Changing a nanobody against an SCP2 domain protein

The target is an SCP2 domain-containing protein from a Thermoplasmata archaeon.

Target sequence: MKFPSQPWGDALRAAVNRDTEYADAARGWEGDILLRVTGDAVDAPAPGIHLDLANGQCRGARFVSDSRSTESEFVFEASAENWQRVLARQIDPVQAIMGGTLKVRGNMAKLLRFTRAARQLVHDVGSIPVE

Starting nanobody, numbered sequentially along the chain: QVQLVESGGGLVQPGGSLRLSCVDSRSISDAFLMNWYRQAPGKERELVAALFLGVLPSYADSVKGRFTISRDNAKNTVYLQMRDLKPEDTAVYYCNLGDADGMRRSPWGQGTQVTVSS

Computed backbone of the complex, before any changes:
């Protein structure tokens, strides 16, 4: 599947919603996550996937053709090339964060209270075939 | 000023095991990245293991399968369990805490010496 795209978002939503370990770990979580692809040109759109997560469920995983005006509590962003490396498992996502090729922004104290849920999200993202 | 204290190093024979500890007397629970680095004489400091959000580990290829990074929230301690040690693992080992942007790091501590020799 192409990332980002609506079919990719649908696959992720399905994976999260069938993941009972995520459902347990994410009880009490309410917050959105934006996966953003950074553009090369000035004023270029930044396509992405907006995840609406609440109480152990993904209520929506929407493709956004231009995320520059999309507000989200958490934002993960990288270039298209670096997203492909991470999703295709060519680079460890932890190493990508450490090297700055995948940037994370948001309320990190909140994220630290839901670390098991974060682990399951990473697992579910990794389960999606990427072209 | 935050100070990390590494401990648990020593002299071991090849094939031996050591468990390194990293303690911050204030709190480790707020760090996004908890890392172990090592520096051998005459070489650059290199990443050995990282733990993102306390649950997502990553390892250098040279130690994968032999080293395990973990965290004990109750003790404010990050561990590096080292098994099947080799002479190439000889180095001073340092822990380091990282920020959400992945580029900010705690100051380096004194480290703990690991020596693997017969």
């Amino acid at each position: 599947m192409k990332f980002p795209s609506q079919p990719w978002g649908d696959a992720l939503r399905a994976a999260v919603n069938r993941d009972t370990e995520y459902a347990d770990a994410a009880r009490g979580w309410e917050g959105d996550i934006l996966l953003r692809v950074t553009g090369d040109a000035v004023d270029a759109p930044a396509p992405g996937i907006h995840l609406d997560l609440a109480n152990g469920q993904c209520r929506g995983a929407r493709f956004v053709s231009d995320s520059r005006s999309t507000e989200s509590e958490f934002v993960f962003e990288a270039s298209a090339e670096n997203w492909q490396r991470v999703l295709a498992r060519q680079i460890d996502p932890v190493q990508a964060i450490m090297g700055g090729t995948l940037k994370v922004r948001g309320n990190m104290a909140k994220l630290l209270r839901f670390t098991r849920a974060a682990r399951q999200l990473v697992h579910d993202v990794g389960s999606i075939p990427v072209e | 000023q935050v100070q990390l204290v590494e401990s648990g190093g020593g002299l071991v024979q090849p094939g031996g095991s050591l468990r390194l500890s990293c303690v911050d007397s204030r709190s480790i629970s707020d760090a996004f990245l908890m890392n172990w680095y090592r520096q051998a004489p005459g070489k650059e400091r290199e990443l050995v293991a990282a733990l993102f959000l306390g649950v997502l580990p990553s390892y250098a290829d040279s130690v994968k399968g032999r080293f395990t990074i973990s965290r004990d929230n109750a003790k404010n301690t990050v561990y590096l369990q080292m098994r099947d040690l080799k002479p190439e693992d000889t180095a001073v080992y340092y822990c380091n805490l990282g920020d959400a942007d992945g580029m900010r790091r705690s100051p380096w501590g004194q480290g703990t010496q690991v020596t693997v020799s017969s």

All structures and binding changes here are computed predictions, not lab measurements.

The first step gives the nanobody tyrosine in place of both Phe32 and Phe52, and aspartate in place of Ser58. Computed binding goes down. These substitutions make CDR1 and CDR2 more polar, but neither design has a reliable position on the target, so contacts cannot say why. The starting sequence remains the incumbent, the best design so far.

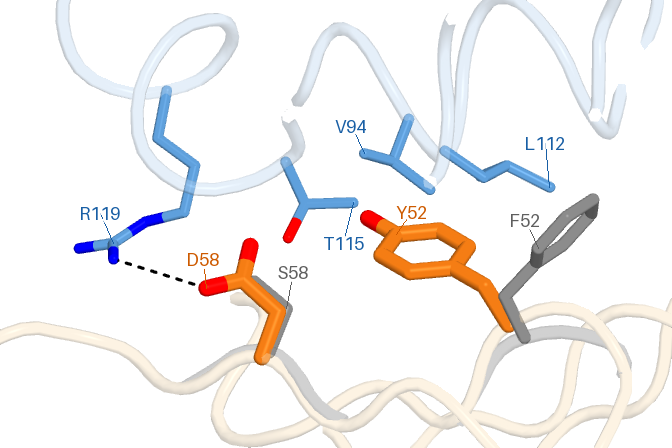
Tyrosine for Phe52 and aspartate for Ser58 near target Val94, Leu112, Thr115 and Arg119, with the old binder laid onto the new pose (old side chains gray, new orange, target blue). Here and below, any dashes link polar atoms that lie close in one sampled model; the discussion ignores those that don't recur across predictions.

Methionine in place of Ala50, in CDR2, comes out behind in the prediction. The longer side chain offers more nonpolar surface, but there is still no dependable interface to interpret, and it is dropped.

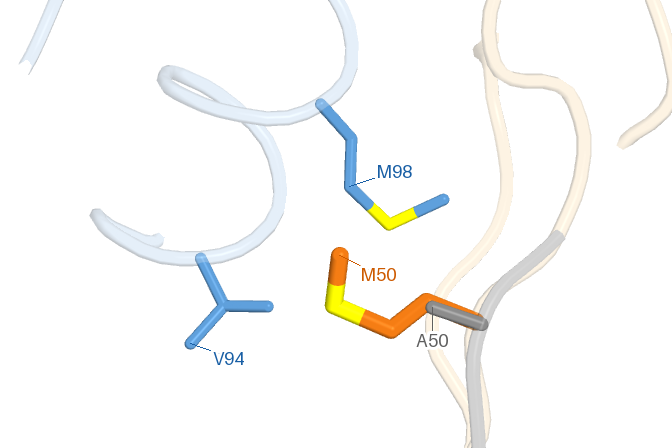
Methionine for Ala50 near target Val94 and Met98, with the old binder laid onto the new pose.

Next come asparagine in place of Asp30, tryptophan in place of Phe32 and methionine in place of Leu56. This design is more likely to bind, by the model, and becomes the incumbent. A credible pose appears. In CDR1, Trp32 lies against the target's Met108 and Leu112, and Asn30 grazes that leucine. In CDR2, Met56 rests on target Ala118, Arg119 and Val122. A broad ring and a flexible nonpolar chain plausibly suit these largely hydrophobic helical surfaces, though no substitution can be credited alone.

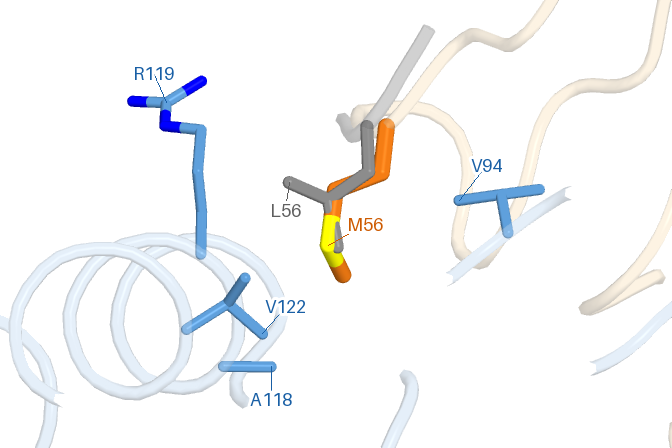
Methionine for Leu56, with target Val94, Ala118, Arg119 and Val122.

With leucine in place of Trp32, tyrosine in place of Met56 and isoleucine in place of Asp101, computed binding falls sharply. The model can no longer place the nanobody with confidence. Asp101, in CDR3, had no consistent contact, so suspicion falls on the other two: leucine covers less of target Met108 and Leu112, and a rigid ring may fit poorly where methionine lay. The incumbent stays.

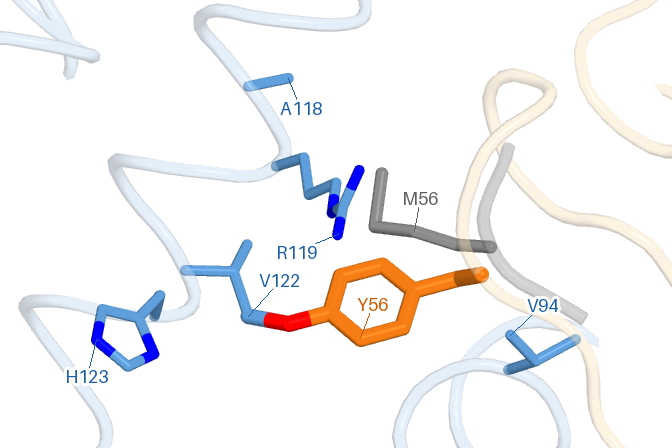
Tyrosine for Met56, with target Val94, Ala118, Arg119, Val122 and His123.

Threonine in place of Leu33, in CDR1, is computed to be strongly unfavorable. The leucine leaned on the target's Met98, and without it the pose becomes uncertain. A shorter, more polar side chain probably cannot maintain that hydrophobic contact, so Leu33 is kept.

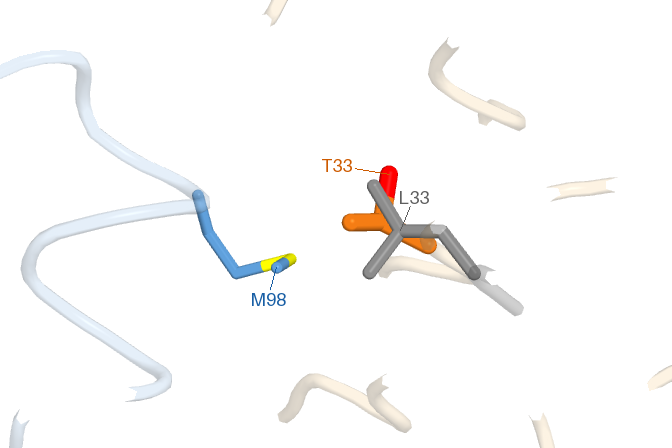
Threonine for Leu33, with target Met98.

The next step puts alanine in place of Ser29, serine in place of Tyr59 and valine in place of Asp101. It comes out ahead in the prediction, and all three carry forward. Ala29 now brushes target Leu112. Position 59 keeps its hydrogen bond to target Gln95, which uses the backbone and so does not need the ring. Val101 has no steady partner, but its CDR3 neighbors Ala100 and Met103 now settle against target Met108. Removing the charge may help the loop approach that nonpolar patch.

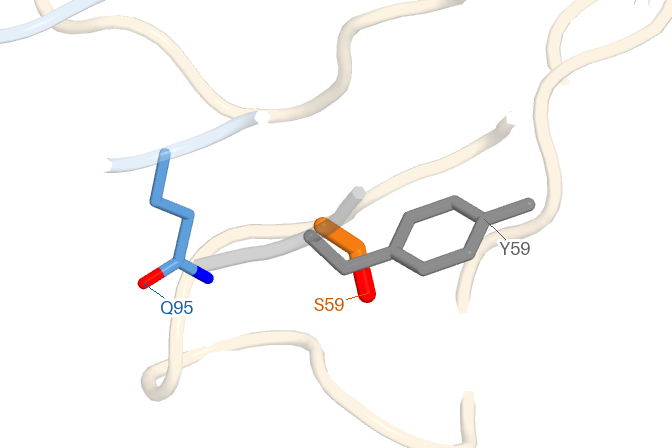
Serine for Tyr59, with target Gln95.

Serine in place of Ala29, together with glycine in place of both Ser58 and Met103, is less likely to bind, by the model. Position 29 grazes target Leu112 either way. But Ser58 sat against target Val94 and hydrogen-bonded to Gln95, whereas glycine only skims Asp92 and Val94. The nanobody's Ser59 loses its bond to Gln95, and positions 100 and 103 both let go of target Met108. Contact thins in CDR2 and CDR3 alike, which may explain the decline, and the variant is set aside.

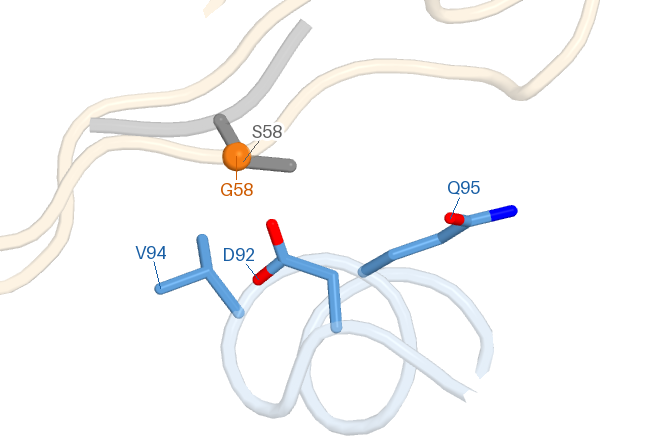
Glycine for Ser58, with target Asp92, Val94 and Gln95.

Glycine in place of Ala31 and Ala100, with isoleucine in place of Leu53, comes out far behind in the prediction. No reliable pose survives. In the incumbent, which stands, Ala31 lightly touches target Leu112, Leu53 presses on Leu111 and Leu112, and Ala100 meets Met108 and Ala109. The glycines remove methyl groups and loosen the loops, while isoleucine branches closer to the backbone than leucine. Any of these could spoil the fit.

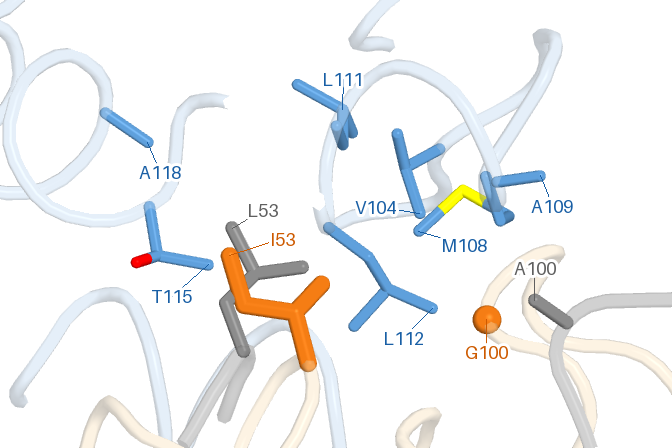
Isoleucine for Leu53 and glycine for Ala100, with target residues including Met108, Ala109, Leu111 and Leu112.

Glycine in place of Ser58 is then tried alone, and computed binding drops steeply. The serine's contact with target Val94 and hydrogen bond to Gln95 seem to matter in this incumbent, so it stays. Yet the same substitution left a pose intact when it came with two others, which suggests its effect depends on the surrounding sequence.

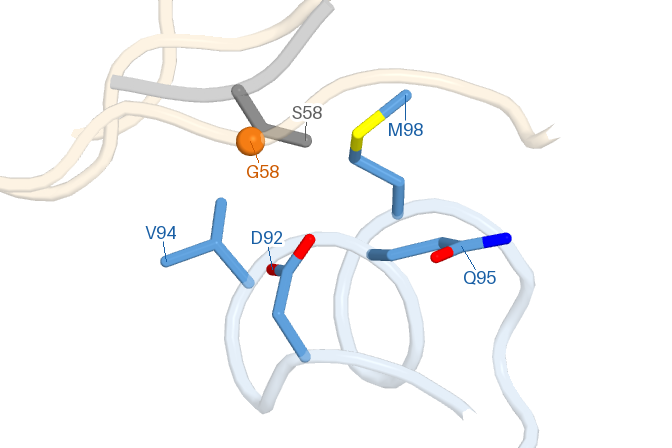
Glycine for Ser58, with target Asp92, Val94, Gln95 and Met98.

Methionine in place of Ala50, now paired with valine in place of the nanobody's Gly98, is computed to be favorable. Both join the incumbent. Alanine reached only the target's Met98, while methionine also spreads over Val94 and Gln95. The new valine, in CDR3, makes no lasting contact, though it could stiffen the loop. Methionine came out behind on the starting sequence, so its reach may pay only once an interface exists, or the valine may be responsible.

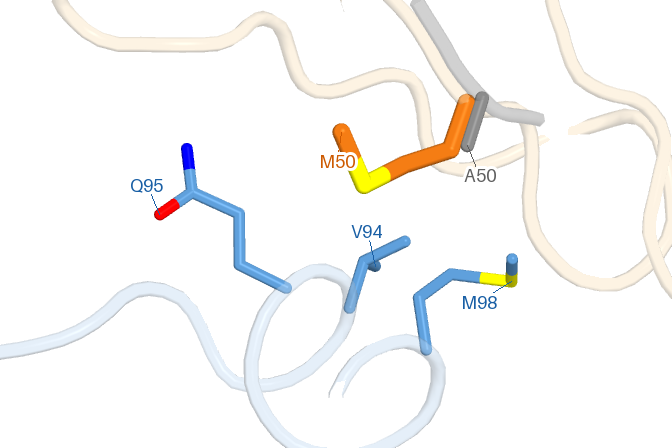
Methionine for Ala50, with target Val94, Gln95 and Met98.

Aspartate in place of Leu33 makes the design much less likely to bind, by the model. The pose is again in doubt, and leucine is retained. A charge is presumably costly beside the target's nonpolar Met98. Taken with the threonine result, this suggests that position 33 needs hydrophobic bulk.

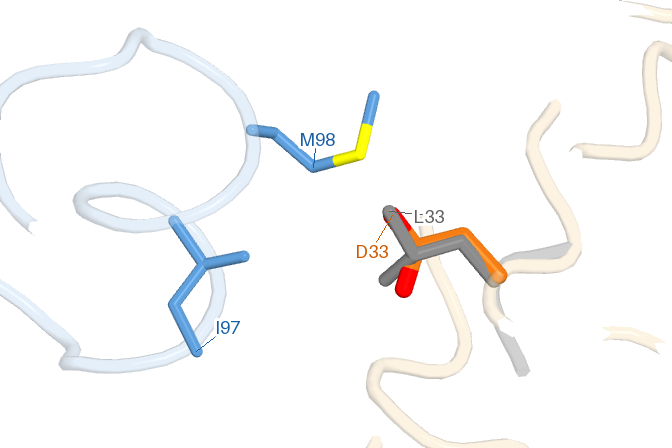
Aspartate for Leu33 near target Ile97 and Met98, with the variant laid onto the earlier design's pose.

With valine in place of Ser59 and alanine in place of Arg105, computed binding goes down. The backbone hydrogen bond from position 59 to target Gln95 persists, and position 105, in CDR3, has no regular partner before or after. The contacts do not explain this loss, and neither substitution is kept.

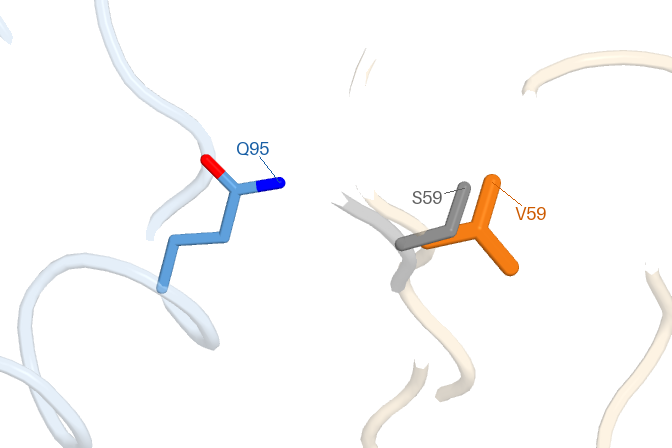
Valine for Ser59, with target Gln95.

Three CDR2 substitutions follow: tyrosine in place of Leu53, threonine in place of Ser58 and asparagine in place of Ser59. They are computed to be highly unfavorable and are discarded. The model loses its confident placement. Tyrosine may be too large for leucine's spot on target Leu111 and Leu112. Threonine's extra methyl could also crowd position 58, where serine lay against target Val94 and hydrogen-bonded to Asp92 and Gln95.

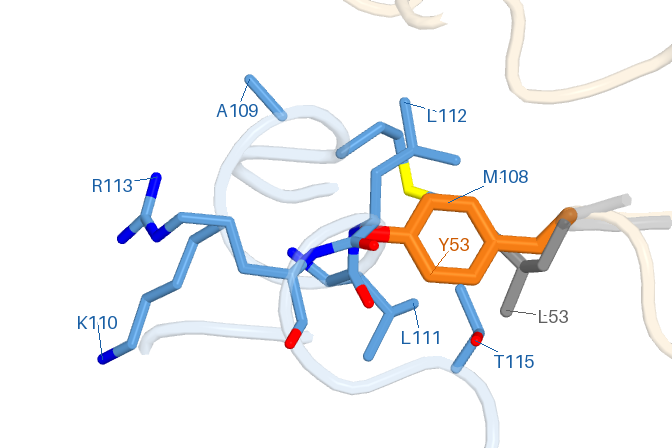
Tyrosine for Leu53 near target Met108, Leu111, Leu112 and Thr115, with the variant laid onto the earlier design's pose.

Another step combines glutamate in place of Ala29, valine in place of Asn35 and serine in place of Val55. It lands far behind in the prediction, leaving the incumbent unchanged. There is no trustworthy pose to inspect. Glutamate brings a charge to a position that brushed target Leu112, and serine gives up valine's nonpolar contact with target Thr115. Asn35 only grazed target Met98, but might support the nanobody's own structure.

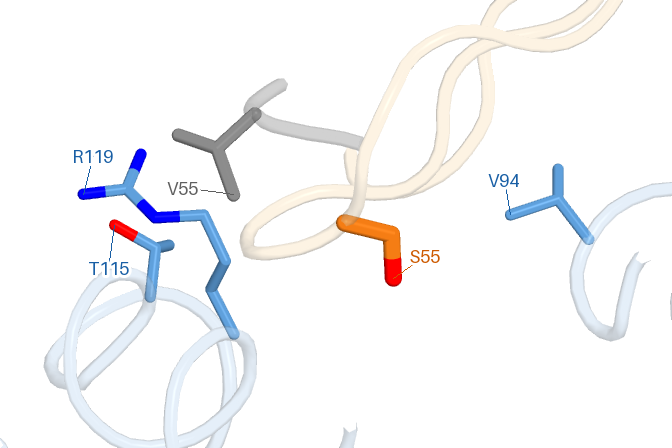
Serine for Val55 near target Val94, Thr115 and Arg119, with the variant laid onto the earlier design's pose.

Serine in place of Val55 returns, alongside leucine in place of Met56 and aspartate in place of Ala100. Computed binding falls a long way, and the incumbent holds. Again the placement is uncertain. Besides shrinking the side chain on target Thr115, this step puts a branched residue where methionine lay along Ala118, Arg119 and Val122, and a charge beside Met108 and Ala109. Each is a plausible cause.

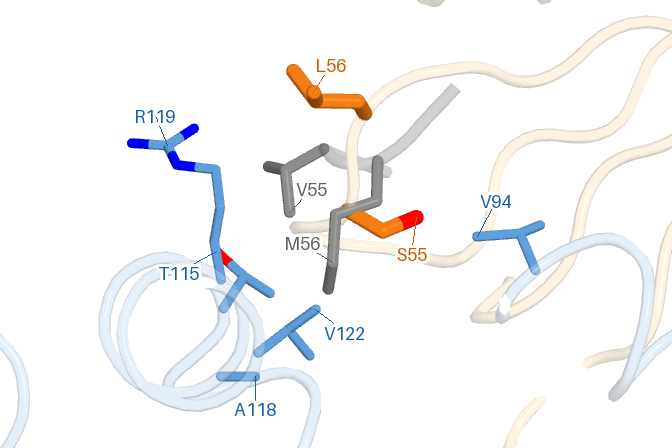
Leucine for Met56 and serine for Val55 near target Thr115, Ala118, Arg119 and Val122, with the variant laid onto the earlier design's pose.

Threonine in place of Gly102, in CDR3, comes out far ahead in the prediction and is adopted. Neither residue touches the target consistently, so direct contacts do not account for the gain. Threonine allows fewer backbone shapes than glycine, and it may steady the loop that presents Ala100 and Met103 to the target's Met108.

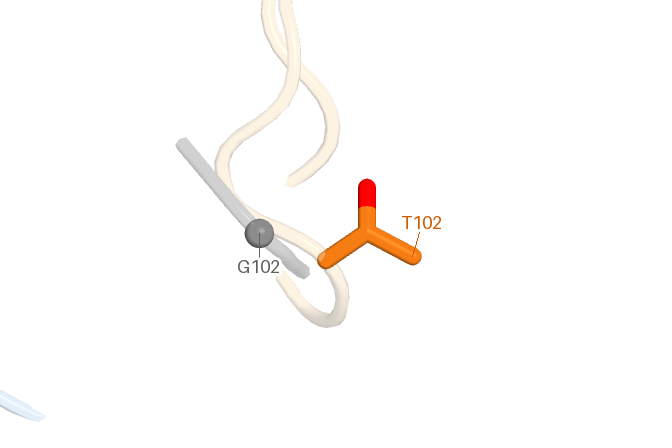
Threonine for Gly102, with no target residue close enough to be drawn.

Glycine in place of Ser58 is tried on this new incumbent. The design is more likely to bind, by the model, and takes over. Serine hydrogen-bonded to target Asp92 and rested on Val94 and Gln95, while glycine makes only glancing contact with Asp92, Val94 and Met98. Those lighter contacts do not explain the reversal. Since glycine's earlier losses, the nanobody has gained Met50, Val98 and Thr102, which may secure the pose well enough that extra room or flexibility here becomes useful.

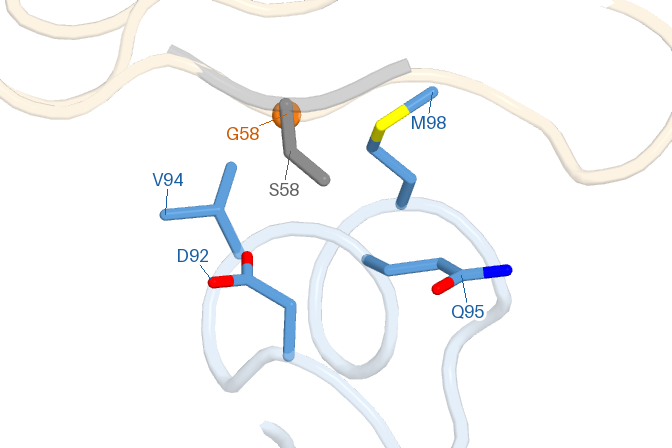
Glycine for Ser58, with target Asp92, Val94, Gln95 and Met98.

Proline in place of Gly58 is computed to be very unfavorable. The light contacts with target Asp92, Val94 and Met98 give way to an uncertain pose. Proline's ring restricts the backbone and removes its amide hydrogen, which may distort this stretch of CDR2. Glycine stays.

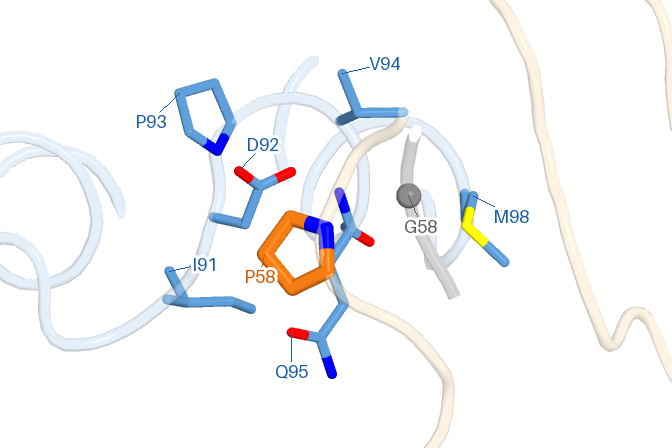
Proline for Gly58 near target Asp92, Val94, Gln95 and Met98, with the variant laid onto the earlier design's pose.

The best design overall is that incumbent, carrying Ala29, Asn30, Trp32, Met50, Met56, Gly58, Ser59, Val98, Val101 and Thr102. It comes out far ahead of the start in the prediction, with a confidently modelled interface.

Its sequence: QVQLVESGGGLVQPGGSLRLSCVDSRSIANAWLMNWYRQAPGKERELVAMLFLGVMPGSADSVKGRFTISRDNAKNTVYLQMRDLKPEDTAVYYCNLVDAVTMRRSPWGQGTQVTVSS

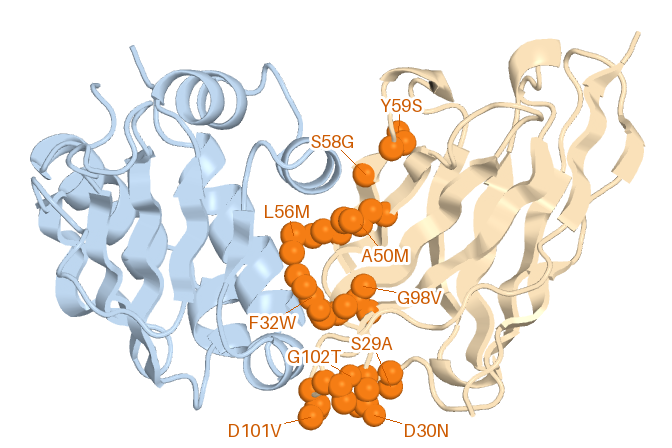
The whole final complex, with the target pale blue, the binder pale orange and side chains that differ from the start as orange spheres.

For this target, the predictions favor nonpolar side chains spread across its helices. Target Val94, Ile97 and Met98 are covered by the nanobody's Met50, aromatic Phe52 and framework Leu47, with framework Asp61 hydrogen-bonding to the nearby Gln95. Target Met108 and Ala109 take the large ring of Trp32, the small Ala100 and the flexible Met103. Leu53 fits against target Leu111 and Leu112, Val55 against Thr115, and Met56 along Ala118, Arg119 and Val122. Most of these preferences are inferred from contacts or grouped substitutions.

The clearest single-substitution evidence favors threonine over glycine at nanobody position 102 and keeping leucine at 33, although neither is among the main final contacts. Position 58 appears to want something small, serine or glycine depending on the rest of the sequence. The predictions argue against proline there and against short polar or charged residues at 33. More tentatively, they discourage reshaping Trp32, Leu53 or Met56, and putting polar or charged groups at 55 or 100.